Editing a nanobody against an Fe-S-cluster oxidoreductase

The target is an Fe-S-cluster oxidoreductase from Alteromonadales.

Target sequence: MPNKADWQQIYSTEYVKAPECWKTCGGYCCKNFYGEHFNILDKNGVSLPLLEKEYEYYQSIGGISNITEPPKKRTFNLSNGKSFSIYLLSCNCGGVCEPHGHRPLICRIYPYFPVVDATGTIYDFEYAALMDLFYRDPDAEHKCTLVREQSERIKRELTISLRPLLQDPEVVFVFRCLKELVDRLKLKMNGYINTLDEKQLKKFISKYEWMILSGKPWKDKAFAQRIDDIYEEVKAAFGGEDFL

Starting nanobody, numbered sequentially along the chain: EVQLLESGGGEVQPGGSLRLSCAASGFTVSKSVLSWYRQAPGKQREWVSTILNNGSEFYAESVKGRFTISRDNAKNTLYLQMSSLRAEDTAVYYCAKLKVRGVGGALLLDVDYYWGQGTLVTVKP

Folding the sequences together gives this model.
Amino acid sequence: MPNKADWQQIYSTEYVKAPECWKTCGGYCCKNFYGEHFNILDKNGVSLPLLEKEYEYYQSIGGISNITEPPKKRTFNLSNGKSFSIYLLSCNCGGVCEPHGHRPLICRIYPYFPVVDATGTIYDFEYAALMDLFYRDPDAEHKCTLVREQSERIKRELTISLRPLLQDPEVVFVFRCLKELVDRLKLKMNGYINTLDEKQLKKFISKYEWMILSGKPWKDKAFAQRIDDIYEEVKAAFGGEDFL
Amino acid sequence: EVQLLESGGGEVQPGGSLRLSCAASGFTVSKSVLSWYRQAPGKQREWVSTILNNGSEFYAESVKGRFTISRDNAKNTLYLQMSSLRAEDTAVYYCAKLKVRGVGGALLLDVDYYWGQGTLVTVKP
């Protein structure tokens, strides 16, 4: 059997050392970056995605107190017949998360997610949040203090600290799929939000919201086939057994 | 307590017009993403039209040019003006308030729907 992530160990790991960073930015990552421009998305909170086994552990320890709706399970069916599920938690914490030690993985590795090969080896990082995906580095105006001042340190620390998590082929598969999703959206959006004037920014955000709502960047057979290919690449890299 | 109450349905001849209303309480129409959906007998509920917080309007291809979504902020009411009605427009029409959240670290939406009870529109053969 391939290795499985140890969620107790993951929830006890300090991936990004930034206590109370919300005081410097007002907790924008817990709300929505550029949320004041949203016409569709709720500007007051985000949904947090948890892997199914992560959610089981999260529940067992009581979770966090700022969840506003019942958790929702969302299952993705691949064209190769496999499926995987995530849970969505509607978070409205506003930057203060209680108990802080119970927060999901996505909140622990912000502002980045790792870009990995089929073996789980990190070779790059992407921004983990909605509109951040379109920031051009370096950016002295980025609202997250970690991005402005600590980016290279955080990436170096994540390269080491994420290794145990990346021994799980399901996790590797999810991060590789996320990178594919991001790349396709970037091709459609063509631009960087930190280079736009206000009129251009409003148009860019409206287009982003429509792309996400419609799902158009990801509704084709080539994309579905690419996801199947990613599954097989990761399966082969981890010994050839199904992990879903 | 979000409540939505549809009205204005009825029977109409082909080519006719109807205006549906959706009285909202427990939230402000002008600050909400609001939609009309419909469900014909034996079919899945399908999207008809959405109006965004900023007033932008969107329509399903099957209704473009025939239906108009609008709202009256003073009356806290959403409308669907339907014209050039066809037999395939026969359905129960529902208004919905959508709460749409971005999913952190993912390119997904998390949508909560708040539905009205529906109003029947019948277009005679």
């Amino acid at each position: 059997m391939p290795n499985k992530a140890d969620w107790q160990q993951i929830y006890s790991t300090e991936y990004v050392k930034a206590p109370e960073c919300w005081k410097t930015c007002g907790g924008y990552c817990c709300k929505n970056f550029y949320g004041e421009h949203f016409n569709i998305l709720d500007k007051n909170g985000v949904s947090l995605p948890l892997l199914e086994k992560e959610y089981e552990y999260y529940q067992s320890i009581g979770g966090i107190s700022n969840i506003t709706e019942p958790p929702k399970k969302r299952t993705f069916n691949l064209s190769n017949g496999k499926s995987f599920s995530i849970y969505l938690l509607s978070c409205n914490c506003g930057g203060v998360c209680e108990p802080h030690g119970h927060r999901p993985l996505i909140c622990r590795i912000y502002p980045y997610f790792p870009v990995v090969d089929a073996t789980g080896t990190i070779y790059d990082f992407e921004y983990a949040a909605l509109m951040d995906l379109f920031y051009r580095d370096p950016d002295a105006e980025h609202k997250c203090t970690l991005v402005r001042e600590q980016s290279e340190r955080i990436k170096r620390e994540l390269t080491i600290s994420l290794r145990p998590l990346l021994q799980d082929p399901e996790v590797v598969f999810v991060f590789r799929c996320l990178k594919e999703l991001v790349d396709r959206l970037k091709l459609k959006m063509n631009g960087y939000i930190n280079t736009l004037d206000e009129k251009q920014l409003k148009k860019f955000i409206s287009k982003y919201e429509w792309m996400i709502l419609s799902g158009k960047p990801w509704k084709d057979k080539a994309f579905a086939q690419r996801i199947d290919d990613i599954y097989e690449e990761v399966k082969a890299a981890f010994g050839g057994e199904d992990f879903l | 307590e979000v409540q939505l109450l549809e009205s204005g349905g009825g029977e109409v001849q082909p080519g006719g017009s109807l205006r549906l209303s959706c009285a909202a309480s427990g939230f402000t129409v002008s600050k909400s993403v609001l939609s009309w959906y419909r469900q014909a007998p034996g079919k899945q509920r399908e999207w008809v039209s959405t109006i965004l917080n900023n007033g932008s309007e969107f329509y399903a291809e099957s209704v473009k040019g025939r239906f108009t979504i609008s709202r009256d902020n003073a009356k806290n009411t959403l409308y669907l003006q339907m014209s050039s009605l066809r037999a395939e427009d026969t359905a129960v029409y529902y208004c919905a308030k959508l709460k749409v959240r971005g999913v952190g670290g993912a390119l997904l939406l998390d949508v909560d729907y708040y539905w009205g009870q529906g109003t029947l529109v019948t277009v005679k053969p």

Nothing here is measured; all structures and effects on binding are computed predictions.

In terms of predicted binding, A106S with L108Q, both in CDR3, is a large step backward from the starting template. Binder A106 only grazes target A128, L130 and L178, and L108 has no steady partner. The more polar variant cannot be placed reliably, a loss these sparse contacts do not explain.

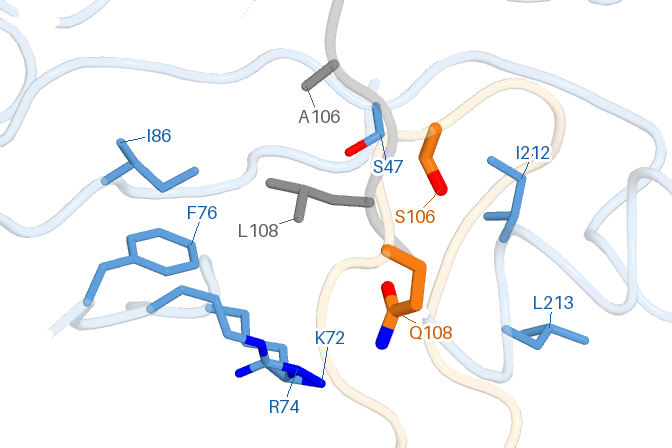
L108Q and A106S, with old side chains gray, new ones orange, and target residues including R74, F76 and I212 blue. Dashes in these pictures mark polar contacts in a single prediction; a bond that most other predictions lack is treated as absent in the text.

Predicted affinity for the L108N and D110S design falls sharply. Binder D110 forms a salt bridge to target K72 and a hydrogen bond to target S47. Serine lacks the charge, which may be why no dependable complex emerges, although L108N could also be responsible.

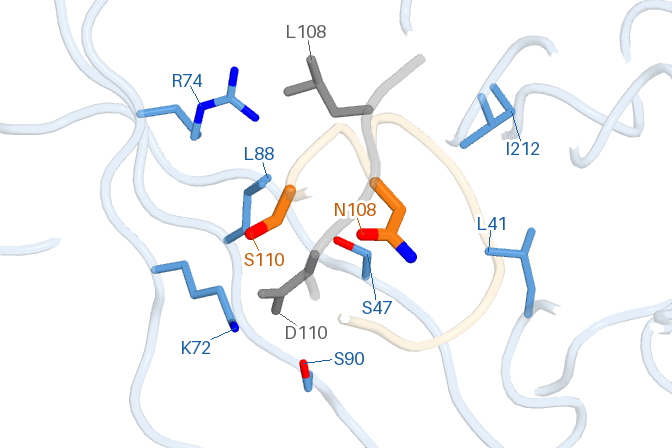
L108N and D110S with target S47, K72, R74 and L88.

The V103D and D112A design shows essentially unchanged binding in the model. Binder position 103 trades packing against target S47 and P49 for a hydrogen bond to the target L130 backbone. D112A removes both a salt bridge to target K72 and a repulsion from target E69, effects that may cancel. Neither edit is kept.

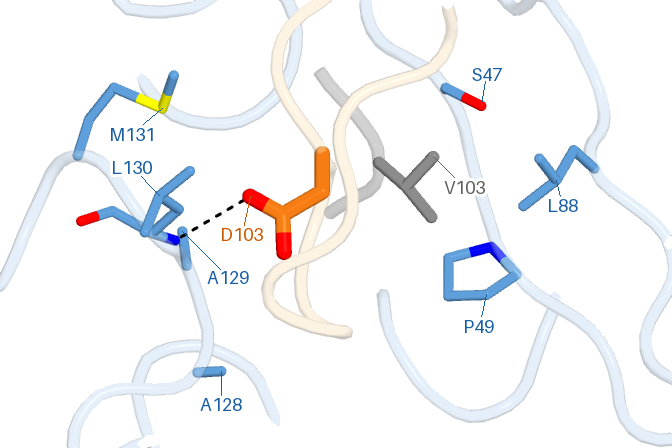
V103D with target S47, P49 and L130.

With D110G and V111Y, the design is predicted to be a severely compromised binder. Glycine removes the carboxylate that pairs with target K72, while tyrosine adds bulk where the binder backbone bonds to that lysine. The variant's placement is uncertain, and either edit could be the cause.

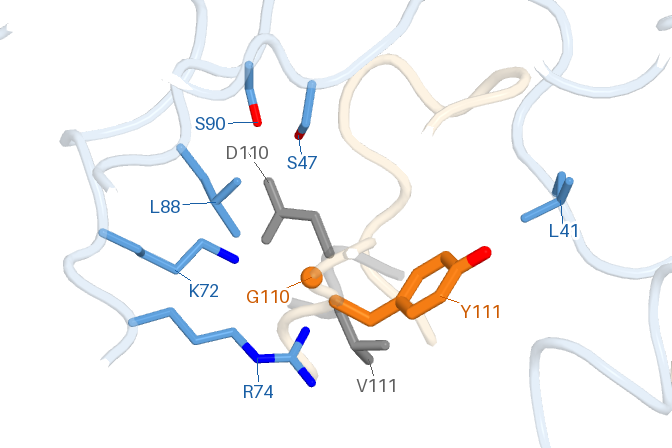
D110G and V111Y laid onto the template's pose, with target S47, K72 and R74.

V33H with A106S: no real change in predicted binding. In CDR1, histidine keeps the contact with target I40 and adds hydrogen bonds to the backbone of target N39 and I40. Binder S106 bonds backbone to backbone with target A128. Neither edit is kept, but the tolerance of A106S here suggests that L108Q drives the earlier loss.

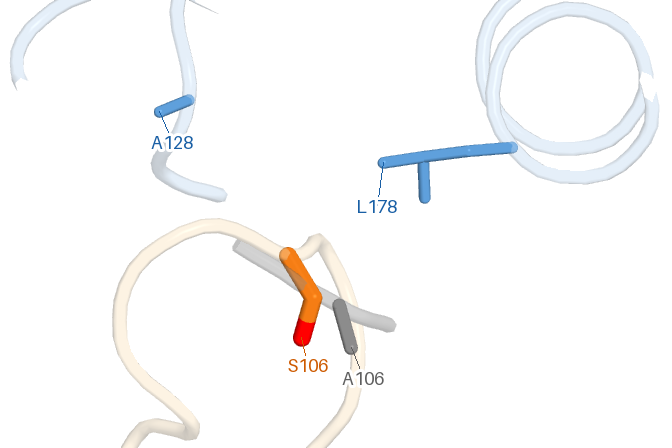
A106S with target A128 and L178.

With G105L and V111W on the binder, predicted affinity decreases relative to the template. Both original residues bond through their backbones, G105 to target A128 and V111 to target K72. The variant has no reliable bound arrangement, so the contacts leave the cause open.

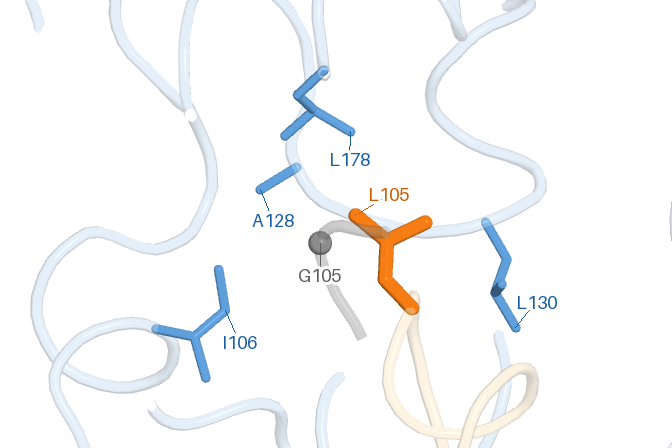
G105L laid onto the template's pose, with target I106, A128, L130 and L178.

For modelled binding, N53L with R101M is a step backward. Binder N53 rests against target N39, while R101 forms a salt bridge to target D42 and a hydrogen bond to the target C91 backbone. Methionine can replace neither bond, a plausible but unisolated reason why the design docks uncertainly.

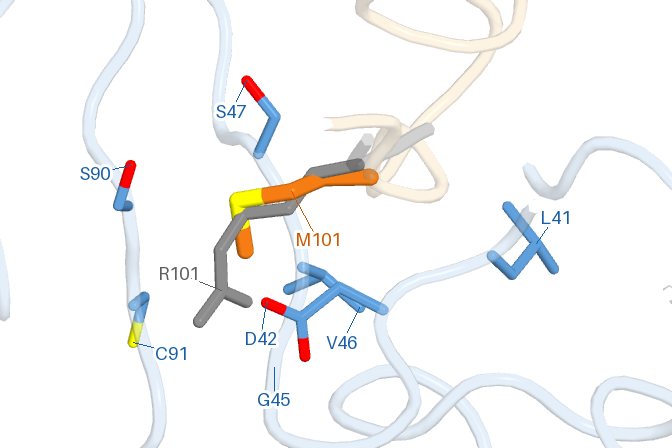
R101M with target D42, V46, S90 and C91.

Computed affinity for the R101L and Y114H design drops steeply. Binder Y114 only brushes target E69, so the loss of arginine's bonds to target D42 and C91 seems the likelier cause. No trustworthy complex is available to confirm this.

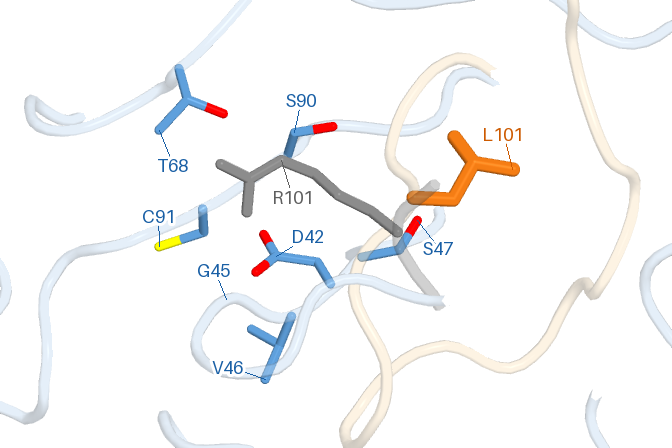
R101L with target D42, G45, V46 and C91.

The L52I and G105W design shows about the same predicted binding as the template. Isoleucine preserves the contact with target I40. Tryptophan keeps the backbone bond to target A128 and reaches a hydrophobic patch including target L105, I106, I109, F175 and L178, but binder K99 loses its salt bridge to target E69. The extra packing comes with no net gain, and the template stays.

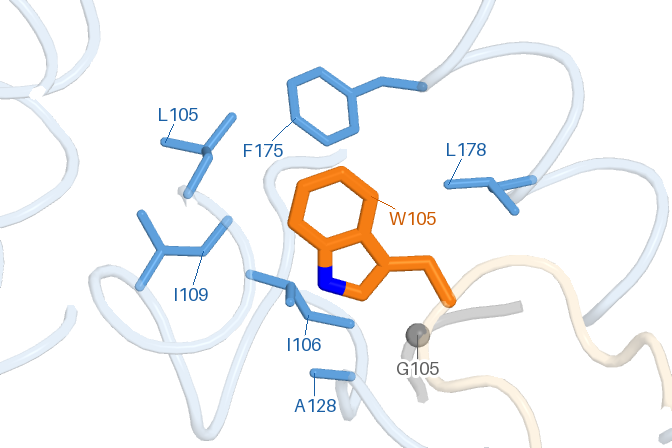
G105W with target L105, I106, I109, F175 and L178.

With N53P and D112T, the design is predicted to be a greatly improved binder. Proline extends the CDR2 contact from target N39 to I40 as well, and may stiffen the loop. Threonine replaces the salt bridge to target K72 with a hydrogen bond, plausibly holding the lysine without repelling target E69, whereas the earlier alanine hardly reaches it. Binder R101 also gains packing against target D42. The credit cannot be divided, and both edits enter the template.

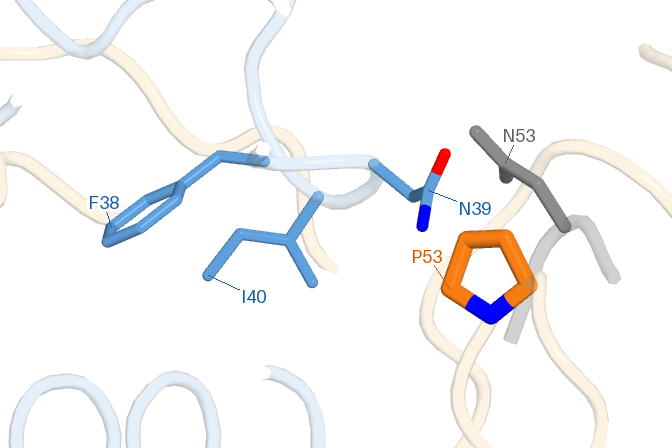
N53P with target F38, N39 and I40.

L52Q with F58M: a much worse binder than the new template, by prediction. Glutamine stays against target I40 and adds hydrogen bonds to target N39 and E209, while methionine replaces the aromatic ring against target W210. In CDR3, binder R101, L108 and L109 lose contacts with target S90, F76 and L213, respectively. The new polar bonds apparently do not compensate.

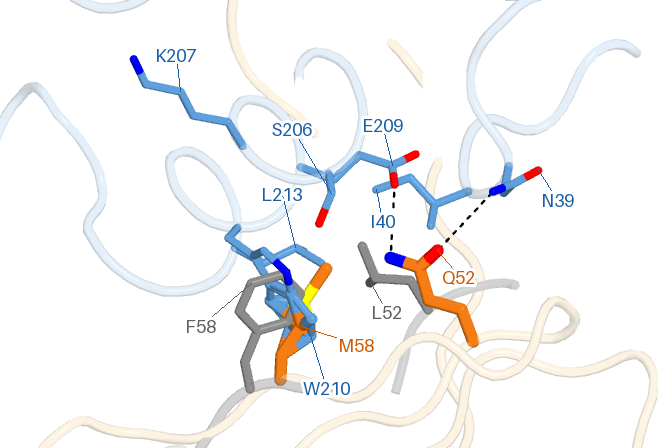
L52Q and F58M with target N39, I40, E209 and W210.

With V103I and L109Q on the binder, expected affinity decreases. Isoleucine meets target P49 and L88, just as valine does in this template. Glutamine retains the backbone bond to target R74 and the contact with target I212, but gives up target Y34 and L213, suggesting that this surface prefers a hydrophobic partner.

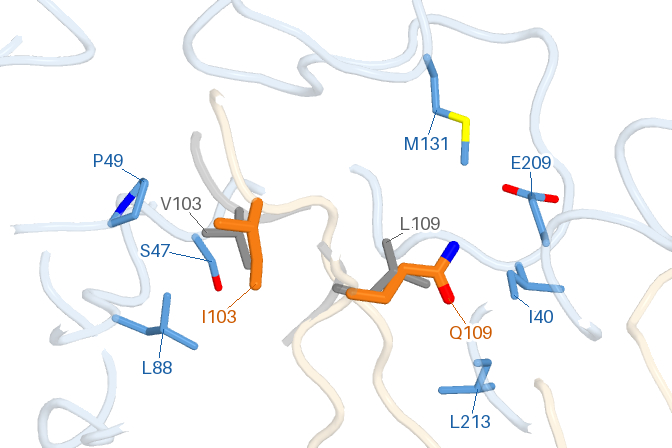
V103I and L109Q with target P49, L88 and L213.

In terms of predicted binding, V103I with L107P is an improvement over the template. Binder I103 again lies against target P49 and L88. Proline keeps target L130, L181 and V182 as partners and exchanges target L185 for W218, while binder L108 gains target L181. The ring may fix a useful bend in CDR3, although its effect is not isolated. Both edits are carried forward.

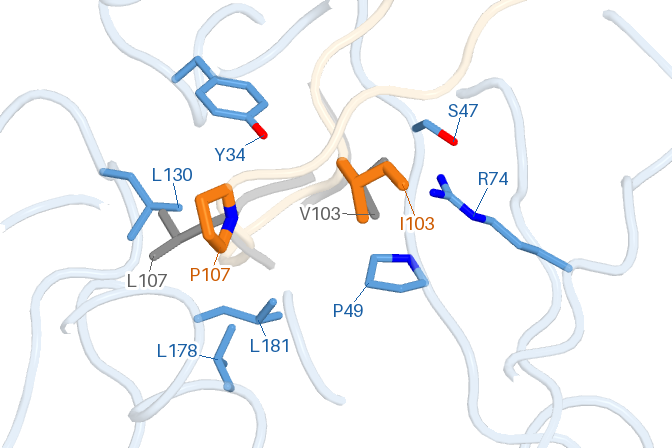
V103I and L107P with target Y34, P49, L130 and L181.

Predicted affinity for the R101N and G104M design goes down. Asparagine hydrogen-bonds to target S47 and S90 but loses arginine's links to target D42, C91 and N92. Methionine adds packing against target V46, L48 and I106, while the backbones of binder A106 and L108 let go of target Y34. Lost charge and a shifted loop may both contribute.

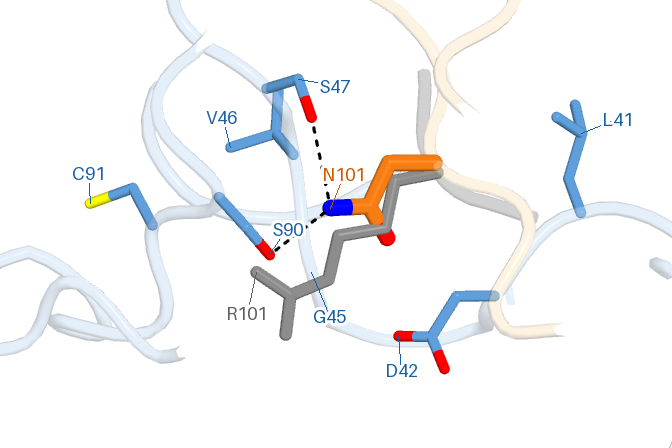
R101N with target D42, V46, S47 and S90.

The G104T and D110I design shows greatly reduced binding in the model. Isoleucine still touches target L88 but cannot form aspartate's bonds to target K72 and S47. Threonine keeps the backbone bond to target S47 and reaches target I106. The binder's backbone bonds to target Y34 vanish again, hinting that a side chain at binder position 104 displaces the loop.

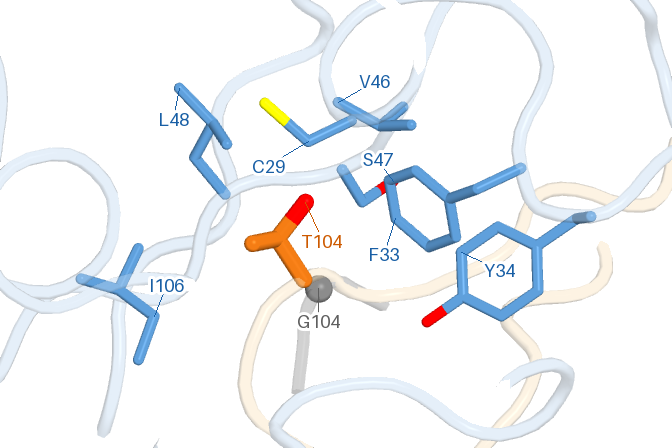
G104T with target Y34, S47 and I106.

With V33Y and L108I, the design is predicted to be a much weaker binder. Tyrosine adds a contact with target L213. Isoleucine keeps target W218 but loses target L181 and the backbone bond to target Y34, perhaps because it branches closer to the main chain. Binder V100, R101 and V111 also lose contacts, and either edit could be responsible.

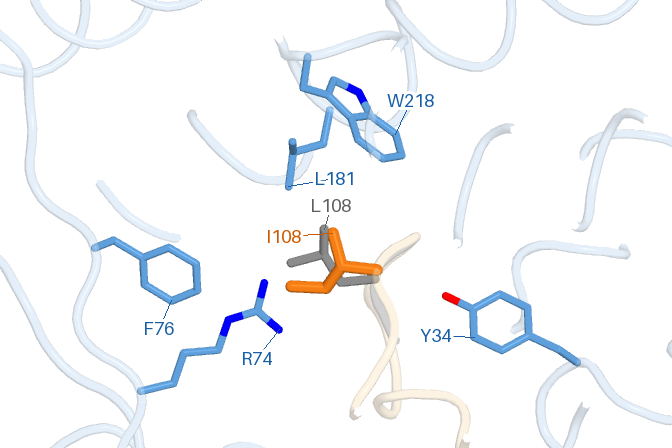
L108I with target Y34, L181 and W218.

N54Y with Y114K: no appreciable change in computed binding. Tyrosine at binder position 54 settles against target N39, and lysine at 114 finds no steady partner. Binder R101 loses target V46, and binder V111 its bond to target K72, possibly offsetting the gain. Neither edit is kept.

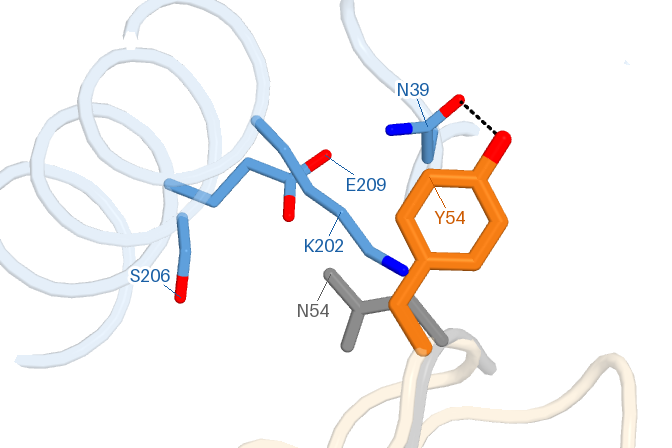
N54Y with target N39, K202, S206 and E209.

The best design carries N53P, V103I, L107P and D112T, has a confidently modelled interface, and is predicted to bind far better than the start.

Final sequence: EVQLLESGGGEVQPGGSLRLSCAASGFTVSKSVLSWYRQAPGKQREWVSTILPNGSEFYAESVKGRFTISRDNAKNTLYLQMSSLRAEDTAVYYCAKLKVRGIGGAPLLDVTYYWGQGTLVTVKP

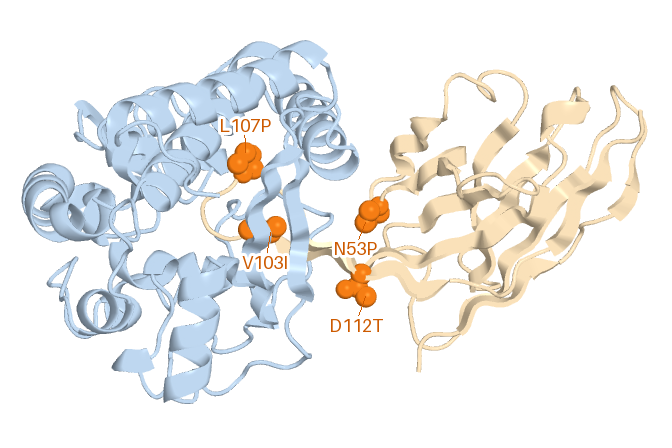
The final complex, with the target pale blue, the binder pale orange, and side chains that differ from the start as orange spheres.

Against this target, the predictions favor an interface carried by CDR3 and anchored by two charges: binder R101 facing target D42, and binder D110 facing target K72 and S47. Between them, binder G102 and G104 bond through the backbone to target S47, and binder I103 covers target P49 and L88. Hydrophobic binder P107, L108 and L109 meet target L130, L181, I212, L213 and W218. Beyond the anchors, neutral, polar binder T112 appears to suit the neighboring opposite charges of target E69 and K72. Outside CDR3, the favored design sets nonpolar V33, L52 and P53 around target I40, and aromatic W47 and F58 against target W210.

Because the edits come in pairs, each positional preference is an inference. The predictions argue against replacing binder R101, L108 or D110, adding a side chain at binder G104, or making binder L52 or L109 polar. They give little reward for extra bulk or hydrogen bonds that come at the cost of existing CDR3 contacts.